Target, the serine-protein kinase RsbW from Pseudomonadota: MECAEPLVTVSFCSRASRLRLLRSVMRDAAELAKLDESQTDAMVLAVNEACMNVIQHAYGMAPDGRVDVSVIQERGALVIQVRDYADKVDVDQIRSRELDDIRPGGLGVYLMNTLMDECEFIEPPADGGNLLQMKIFTREQGEDNDISG
Starting binder, a 93-residue minibinder: NEEEEEEEEMLELLILIAILFEVLPKKIEKLKEEGASPKKIIKVFKIFKKPFANLLAELEEEFFDDDDEFFEMTLKMDEDGDVTFTLEKKKKR

Predicted complex (target, then binder):
């Protein structure tokens, strides 16, 4: 069982002006987790764009939506969860690989998968909303990459 | 101090823009290795334009009080998949 306590959770209103603080916290969390500079920059960019998509499209620029970002250290990965409380997105349409039919603002998962090692919407808690989970795989000092499978 | 913090935030946003530029060629190269069509490669290139626009708007909103200043960007990809961009601060006329 890999139930890890978050390194940090940041909650903020759906305003782009809050992204500066979010980026600062994410960068410090990545450094605490010992990501290298390239990984840190990719994570910060991915989280910034994920949150901007929530602001622009889940909340439609309404400034009173809630956004929660959690950073969770797992063995071999740093996990970032971006949670909103807007209407649910149709996950099946997102999974259908609609690269050619991505609307403005519907870029999220494809772009985040380019920046991060994994990105998918997962089932949120029973209170509704959407939950985007991203992962970046970490390199440990002296570690062998001998995983088969 | 306040001036140093503003300069650091602007630099961070510009670094994030530059990272999009670094990541994009790697993604295009991977698509070419996978045999993706030129049309698919062009669509992926266009997908990366959205985060450029988001980051530029954030720069303009946070740091330019006048609505007569803006950033002009040109993002191009040649036939070999080499990506270049320019970003220039300008005043509206």
């Amino acid at each position: 069982m890999e139930c890890a306590e978050p390194l940090v959770t940041v909650s903020f209103c759906s305003r782009a002006s809050r992204l500066r603080l979010l980026r600062s916290v994410m960068r410090d969390a990545a450094e605490l987790a010992k990501l290298d500079e390239s990984q840190t920059d990719a994570m910060v960019l991915a989280v910034n764009e994920a949150c901007m998509n929530v602001i622009q499209h889940a909340y439609g620029m309404a400034p009173d939506g809630r956004v929660d970002v959690s950073v969770i250290q797992e063995r071999g990965a740093l996990v970032i969860q971006v949670r909103d409380y807007a209407d649910k997105v149709d996950v099946d349409q997102i999974r259908s690989r609609e690269l050619d039919d991505i609307r403005p603002g519907g870029l999220g998962v494809y772009l985040m998968n380019t920046l991060m090692d994994e990105c998918e919407f997962i089932e949120p808690p029973a209170d509704g909303g959407n939950l985007l989970q991203m992962k970046i795989f970490t390199r440990e000092q002296g570690e062998d990459n001998d995983i088969s499978g | 101090n306040e001036e140093e913090e503003e300069e650091e935030e602007m630099l961070e946003l510009l670094i994030l823009i530059a990272i999009l530029f670094e990541v994009l060629p790697k993604k295009i190269e991977k698509l070419k290795e996978e045999g993706a069509s030129p049309k698919k490669i062009i669509k992926v290139f266009k997908i990366f334009k959205k985060p450029f626009a988001n980051l530029l708007a954030e720069l303009e909103e946070e740091f330019f009080d006048d609505d007569d200043e803006f950033f002009e960007m040109t993002l191009k990809m040649d036939e070999d998949g080499d990506v270049t961009f320019t970003l220039e601060k300008k005043k509206k006329r």

The binder lays two helices against a mostly helical face of the target. In the starting model, binder residues Glu9, Glu12 and Glu58 sit near the target's arginines Arg20, Arg23 and Arg27. Further along helix 1, the binder's Leu16, Ile19 and Leu20 meet the target's Val44 and Leu45. On helix 2, the binder's Ile47 and Phe48 cover the target's Leu107, Tyr110, Leu111 and Thr114, while Lys43 pairs with the target's Asp100. All structures and binding outcomes in this document are computational predictions; none has been measured in a laboratory. Each round tries one or more substitutions on the baseline, the best design so far.

Problem: Round 1 makes two substitutions, Glu12Asp in helix 1 and Glu62Phe in helix 2. How does the pair compare with the starting design?

Solution: It ranks about the same, so the baseline stays as it is. Glu12 forms salt bridges with the target's Arg23 and Arg27, and Asp12 keeps both. Residue 62 has no steady target contact before or after. The likely reason for the tie is that the shorter acid still carries the negative charge those arginines attract.

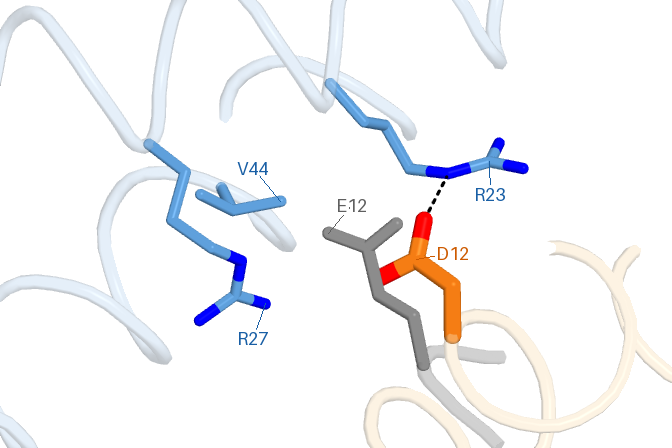
Glu12Asp, with the old side chain in gray, the new one in orange and the target's Arg23, Arg27 and Val44 in blue. Throughout, dashed lines are the polar contacts of just the one model drawn; only those that persist from model to model count as bonds in the text.

Problem: Round 2 makes one substitution, Leu13Asn, one residue along helix 1 from Glu12. Does a polar side chain do as well here?

Solution: No, the variant ranks worse and is not kept. Leu13 only grazes the target's Arg23, and Asn13 has no reliably modelled position. So light a contact explains little, though losing a nonpolar side chain at the edge of the interface may be part of it.

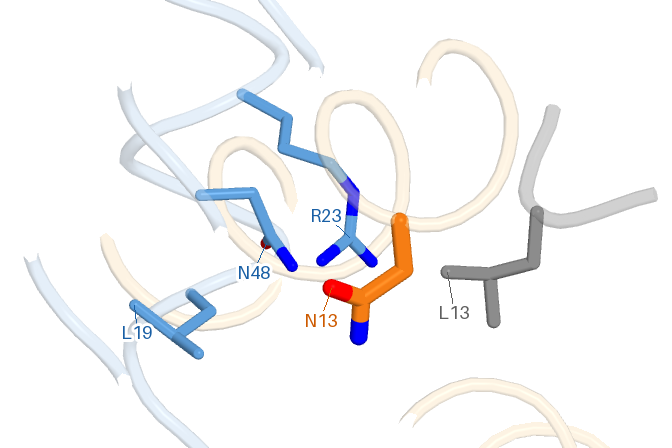
Leu13Asn, laid onto the earlier design's pose, with the target's Leu19, Arg23 and Asn48.

Problem: Round 3 reverses a charge in helix 2 with Lys50Glu. Is that expected to help or hurt?

Solution: It is expected to help, and Glu50 joins the baseline. Lys50 lies against the target's Leu107; Glu50 instead makes a hydrogen bond to the target's His57. The polar partner may suit Glu, but this result alone cannot separate gaining that bond from simply removing the lysine.

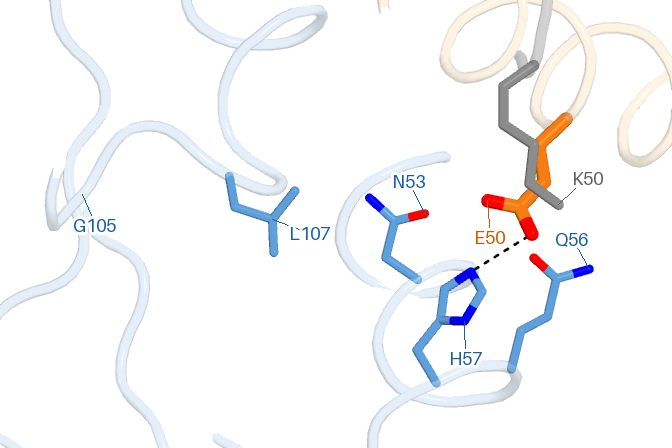
Lys50Glu, with the target's Asn53, Gln56, His57, Gly105 and Leu107.

Problem: Round 4 combines Lys27Glu, near the end of helix 1, with Pro51Ala in helix 2. What does the pair do to the ranking?

Solution: The pair is superior by the score, and both substitutions are carried forward. Lys27 rests against the target's Tyr110; Glu27 stays there, adds a hydrogen bond to it and also reaches Thr114. Ala51 keeps Pro51's contact with the target's Glu49 but gives up the one with Leu111. The new hydrogen bond is a plausible source of the gain, yet the two changes are never tested apart.

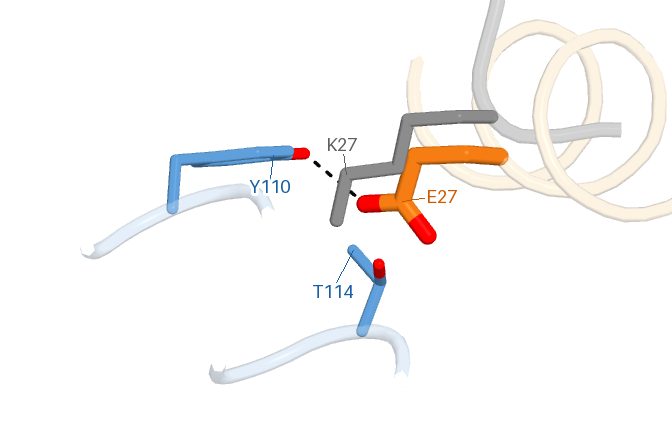
Lys27Glu, with the target's Tyr110 and Thr114.

Problem: Round 5 pairs Glu5Arg, early in helix 1, with Phe48Glu, in the middle of helix 2. Can the interface absorb both?

Solution: It ranks far worse, and the baseline keeps Glu5 and Phe48. Phe48 sits against the target's Tyr110, Leu111 and Thr114, while Glu5 lightly touches Arg20. Neither replacement is placed with confidence. A charged side chain probably suits the largely nonpolar surroundings of residue 48 poorly, but Glu5Arg may share the blame.

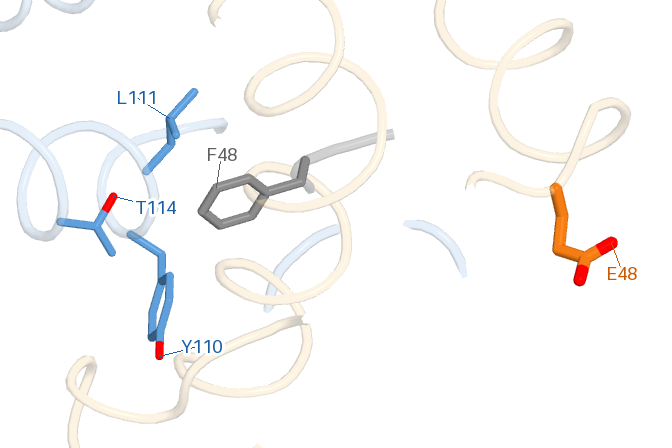
Phe48Glu, laid onto the earlier design's pose, with the target's Tyr110, Leu111 and Thr114.

Problem: Round 6 brings together Glu12Gln in helix 1 and Leu55Thr in helix 2. Is a neutral relative of glutamate enough at position 12?

Solution: Together they are predicted to weaken binding by a large margin, and neither is kept. Glu12's salt bridges to the target's Arg23 and Arg27 disappear; Gln12 instead touches Leu19 and Met52 and makes a hydrogen bond to Asn48. Thr55 loses Leu55's faint contacts with Leu45, Asn48 and Glu49. The whole pose also shifts. Losing the negative charge is a reasonable suspect, but the pair leaves the cause open.

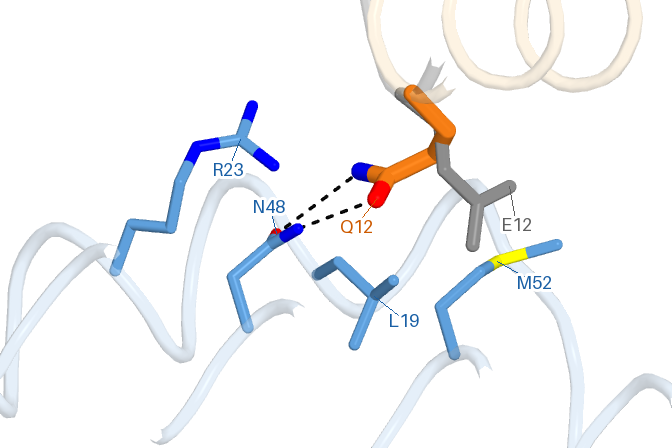
Glu12Gln, with the old binder laid onto the new pose and the target's Leu19, Arg23, Asn48 and Met52.

Problem: Round 7 makes three substitutions in helix 1: Glu9Arg, Leu13Phe and Leu20Ala. Where does the triple rank?

Solution: Far below the baseline, which is unchanged. Glu9 forms a salt bridge with the target's Arg20, whereas Arg9 places like charge beside it. Phe13 keeps Leu13's contact with Arg23, and Ala20 only brushes Leu45, where Leu20 rests firmly. Glu12 also loses its contacts with Arg23 and Arg27. Repulsion between arginines probably contributes, though no single substitution can be held responsible.

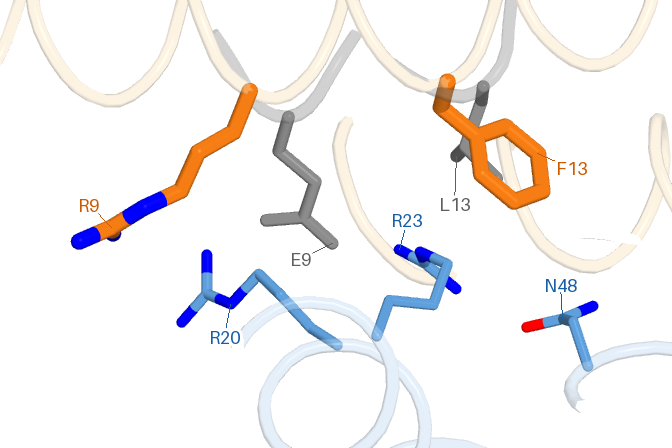
Glu9Arg and Leu13Phe, with the target's Arg20, Arg23 and Asn48.

Problem: Round 8 joins Ile15Arg in helix 1 with Ala57Ile in helix 2. Does swapping a nonpolar residue for a charged one at position 15 cost anything?

Solution: Not here: the pair ranks better, and both substitutions enter the baseline. Ile15 scarcely meets the target's Asp41, while Arg15 lies against it, though with like charge near Arg27. Ile57 gains a slight touch on Gln56, and the binder's Leu16 now reaches Asn48. Attraction between Arg15 and Asp41 may help, but the credit remains shared.

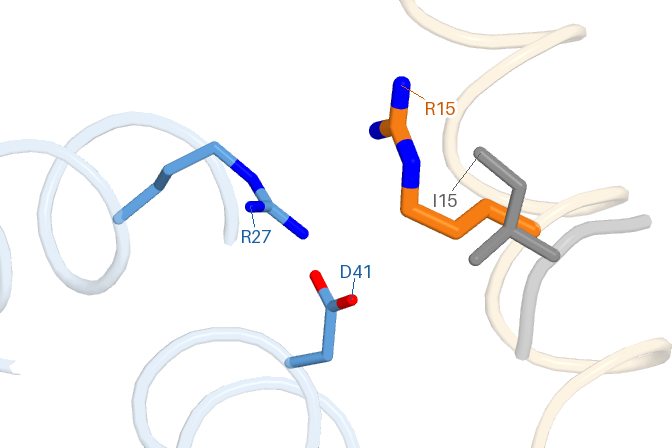
Ile15Arg, with the target's Arg27 and Asp41.

Problem: Round 9 makes Glu9Asp in helix 1, Pro38Lys in helix 2 and Asp68Glu in a loop. Does the ranking move?

Solution: Hardly at all, so the baseline stands. Asp9 still lies against the target's Arg20 but loses Glu9's salt bridge with Arg23, which the binder's Glu62 now makes. Positions 38 and 68 have no steady target contact before or after. The negative charge supplied by Glu62 may compensate.

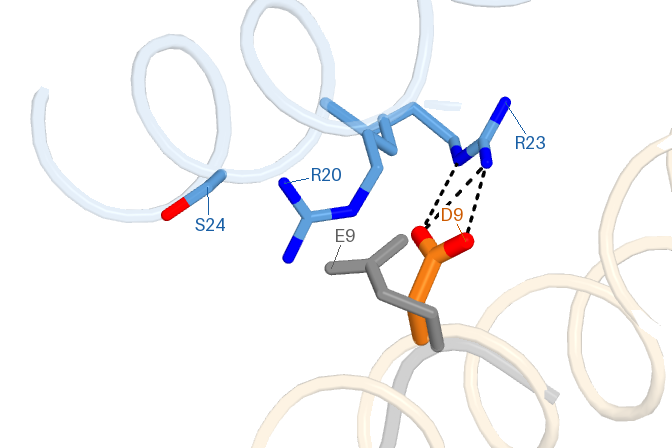
Glu9Asp, with the target's Arg20, Arg23 and Ser24.

Problem: Round 10 repeats Glu9Asp, this time with Gly81Gln in a strand. Does the new companion alter the result?

Solution: The design again scores level with the baseline, which is retained. Asp9 now forms its salt bridge with the target's Arg20 rather than Arg23, and Glu62 again pairs with Arg23. Residue 81 stays clear of the target. As either acid offers a negative charge to the arginines, a tie is unsurprising.

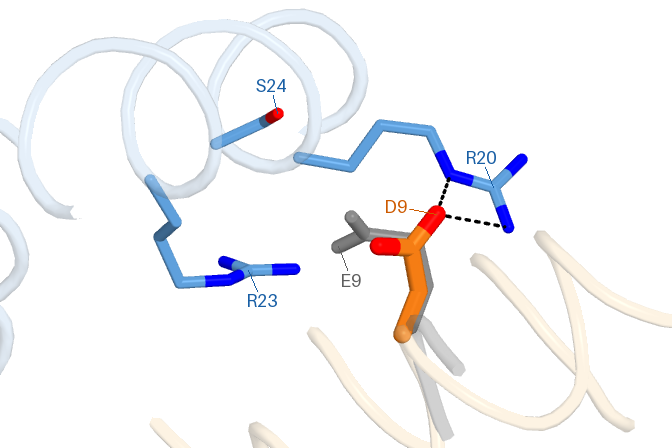
Glu9Asp, with the target's Arg20, Arg23 and Ser24.

Problem: Round 11 changes two neighbors in helix 2, Ile47Thr and Phe48Leu. Are smaller side chains good enough?

Solution: They are inferior by the score, and Ile47 and Phe48 remain. Ile47 covers the target's Leu107 and Tyr110; Thr47 touches only Gly108. Leu48 keeps Phe48's contact with Leu111. Elsewhere, Arg15 gains a salt bridge with Glu37 and Leu20 gains Leu111, but Leu16 loses Asn48. Less nonpolar surface at position 47 is a likely factor, though Phe48Leu may add to the loss.

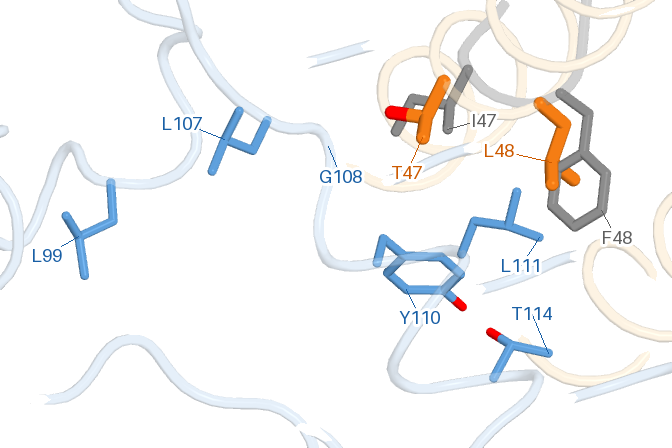
Ile47Thr and Phe48Leu, with the target's Leu99, Leu107, Gly108, Tyr110, Leu111 and Thr114.

Problem: Round 12 puts aromatic residues at two adjoining helix 2 positions, with Lys43Tyr and Val44Phe. Does the added bulk pay off?

Solution: The pair is expected to hurt, and it is dropped. Lys43 grazes the target's Leu99, while Tyr43 grazes Ile102 and Leu107. Phe44 holds on to Val44's contact with Tyr110, and Leu20 picks up Leu111. Nothing in these contacts accounts for the lower rank.

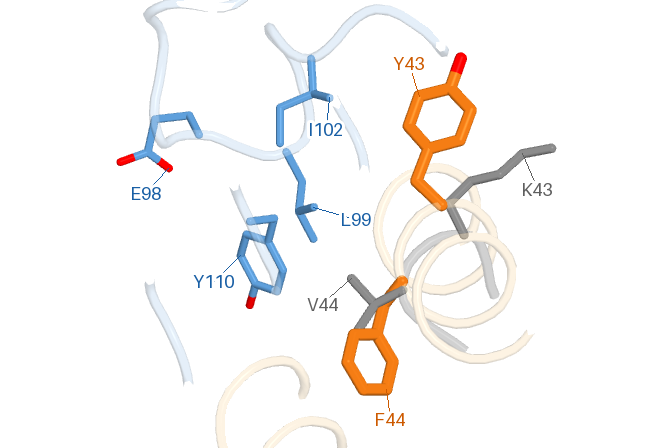
Lys43Tyr and Val44Phe, with the target's Glu98, Leu99, Ile102 and Tyr110.

Problem: Round 13 returns to position 50 with Glu50Ile alone. How much depends on the glutamate?

Solution: Little, it seems: the variant ranks about the same, and Glu50 stays in the baseline. The hydrogen bond to the target's His57 is gone, and Ile50 makes no steady contact in its place. Arg15 gains a salt bridge with Glu37, which may offset the loss.

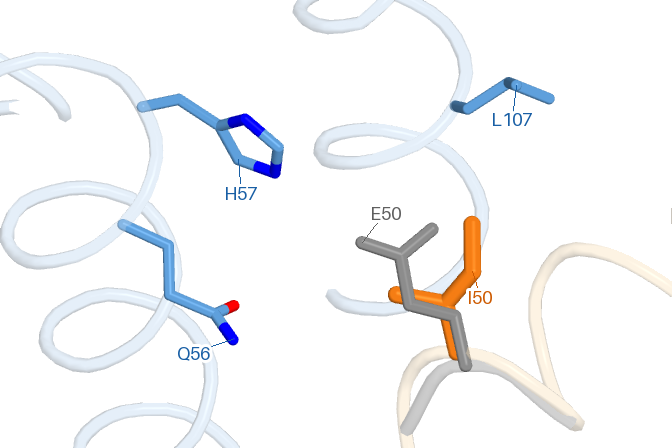
Glu50Ile, with the target's Gln56, His57 and Leu107.

Problem: Round 14 makes three substitutions: Glu8Ala in helix 1, Phe64Ile in a loop and Asp82Glu in a strand. Can they matter to binding?

Solution: By prediction they do: the triple ranks better, and all three are adopted. None of these positions has a steady target contact, before or after. Arg15 gains a salt bridge with the target's Glu37, but the same contact appears in rounds 11 and 13 without a better rank. The contacts therefore leave the improvement unexplained.

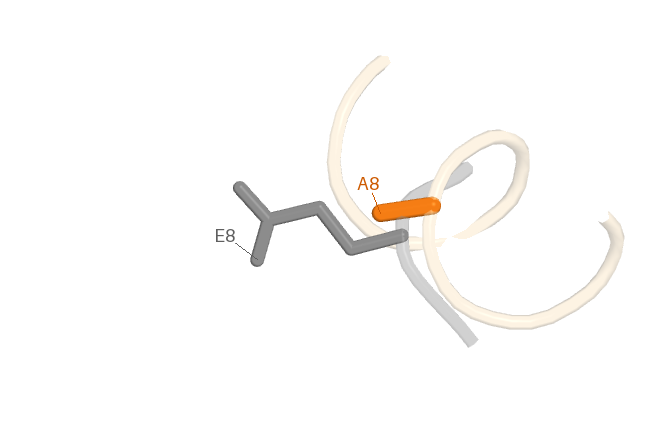
Glu8Ala, with no target residue close enough to be drawn.

Problem: Round 15 combines Glu9Asp in helix 1 with Lys43Glu in helix 2. Does reversing the charge at position 43 shift the balance?

Solution: No clear shift appears, and the baseline is kept. Asp9 pairs with the target's Arg20 instead of Arg23, while Glu62 contacts both. Lys43 forms a salt bridge with Asp100; Glu43 gives that up and rests against Ile102. The extra contacts from Glu62 may balance the lost pairing.

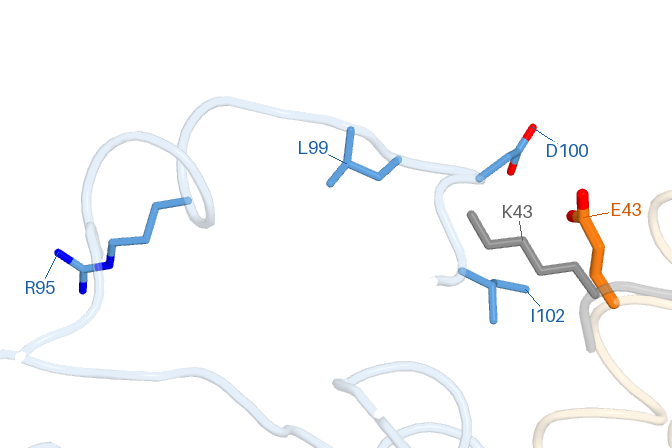
Lys43Glu, with the target's Arg95, Leu99, Asp100 and Ile102.

The best design overall is the baseline adopted in round 14. It carries Glu8Ala, Ile15Arg, Lys27Glu, Lys50Glu, Pro51Ala, Ala57Ile, Phe64Ile and Asp82Glu, and is predicted to bind far better than the starting design.

Final binder: NEEEEEEAEMLELLRLIAILFEVLPKEIEKLKEEGASPKKIIKVFKIFKEAFANLLIELEEEFIDDDDEFFEMTLKMDEDGEVTFTLEKKKKR

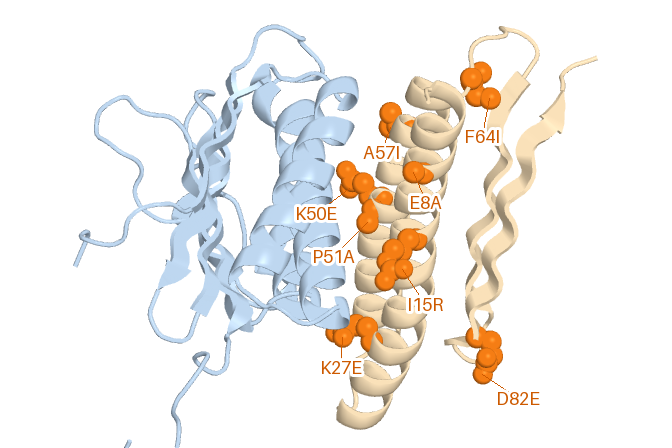
The whole final complex, with the target in pale blue, the binder in pale orange and the side chains that differ from the start as orange spheres.

What does this target want from a binder? The predictions favor acids at positions 9 and 12, facing the target's Arg20, Arg23 and Arg27. Asp does about as well as Glu at both, while Arg9 and Gln12 appear only in combinations that rank far worse. Position 13 favors Leu over Asn. Leu16, Ile19 and Leu20 supply nonpolar contacts around Val44 and Leu45; the first two are never varied, and Leu20Ala is tried only within a failing triple.

On helix 2, Ile47 and Phe48 offer nonpolar surface to Leu107, Tyr110 and Leu111. Smaller side chains there rank worse as a pair, and Glu48 belongs to a pair that ranks far worse. Arg15, near Asp41 and Glu37, and Glu27, beside Tyr110, both come from favorable pairs, so their separate worth is uncertain. At position 50, Glu beats Lys, but Ile matches Glu, so the hydrogen bond to His57 does not look essential. Position 43 seems to tolerate Glu, while Tyr43 with Phe44 is disfavored. The predictions thus lean against positive charge at position 9 and against polar or charged replacements at positions 47 and 48, and round 14 is a reminder that substitutions away from the interface can also change the ranking.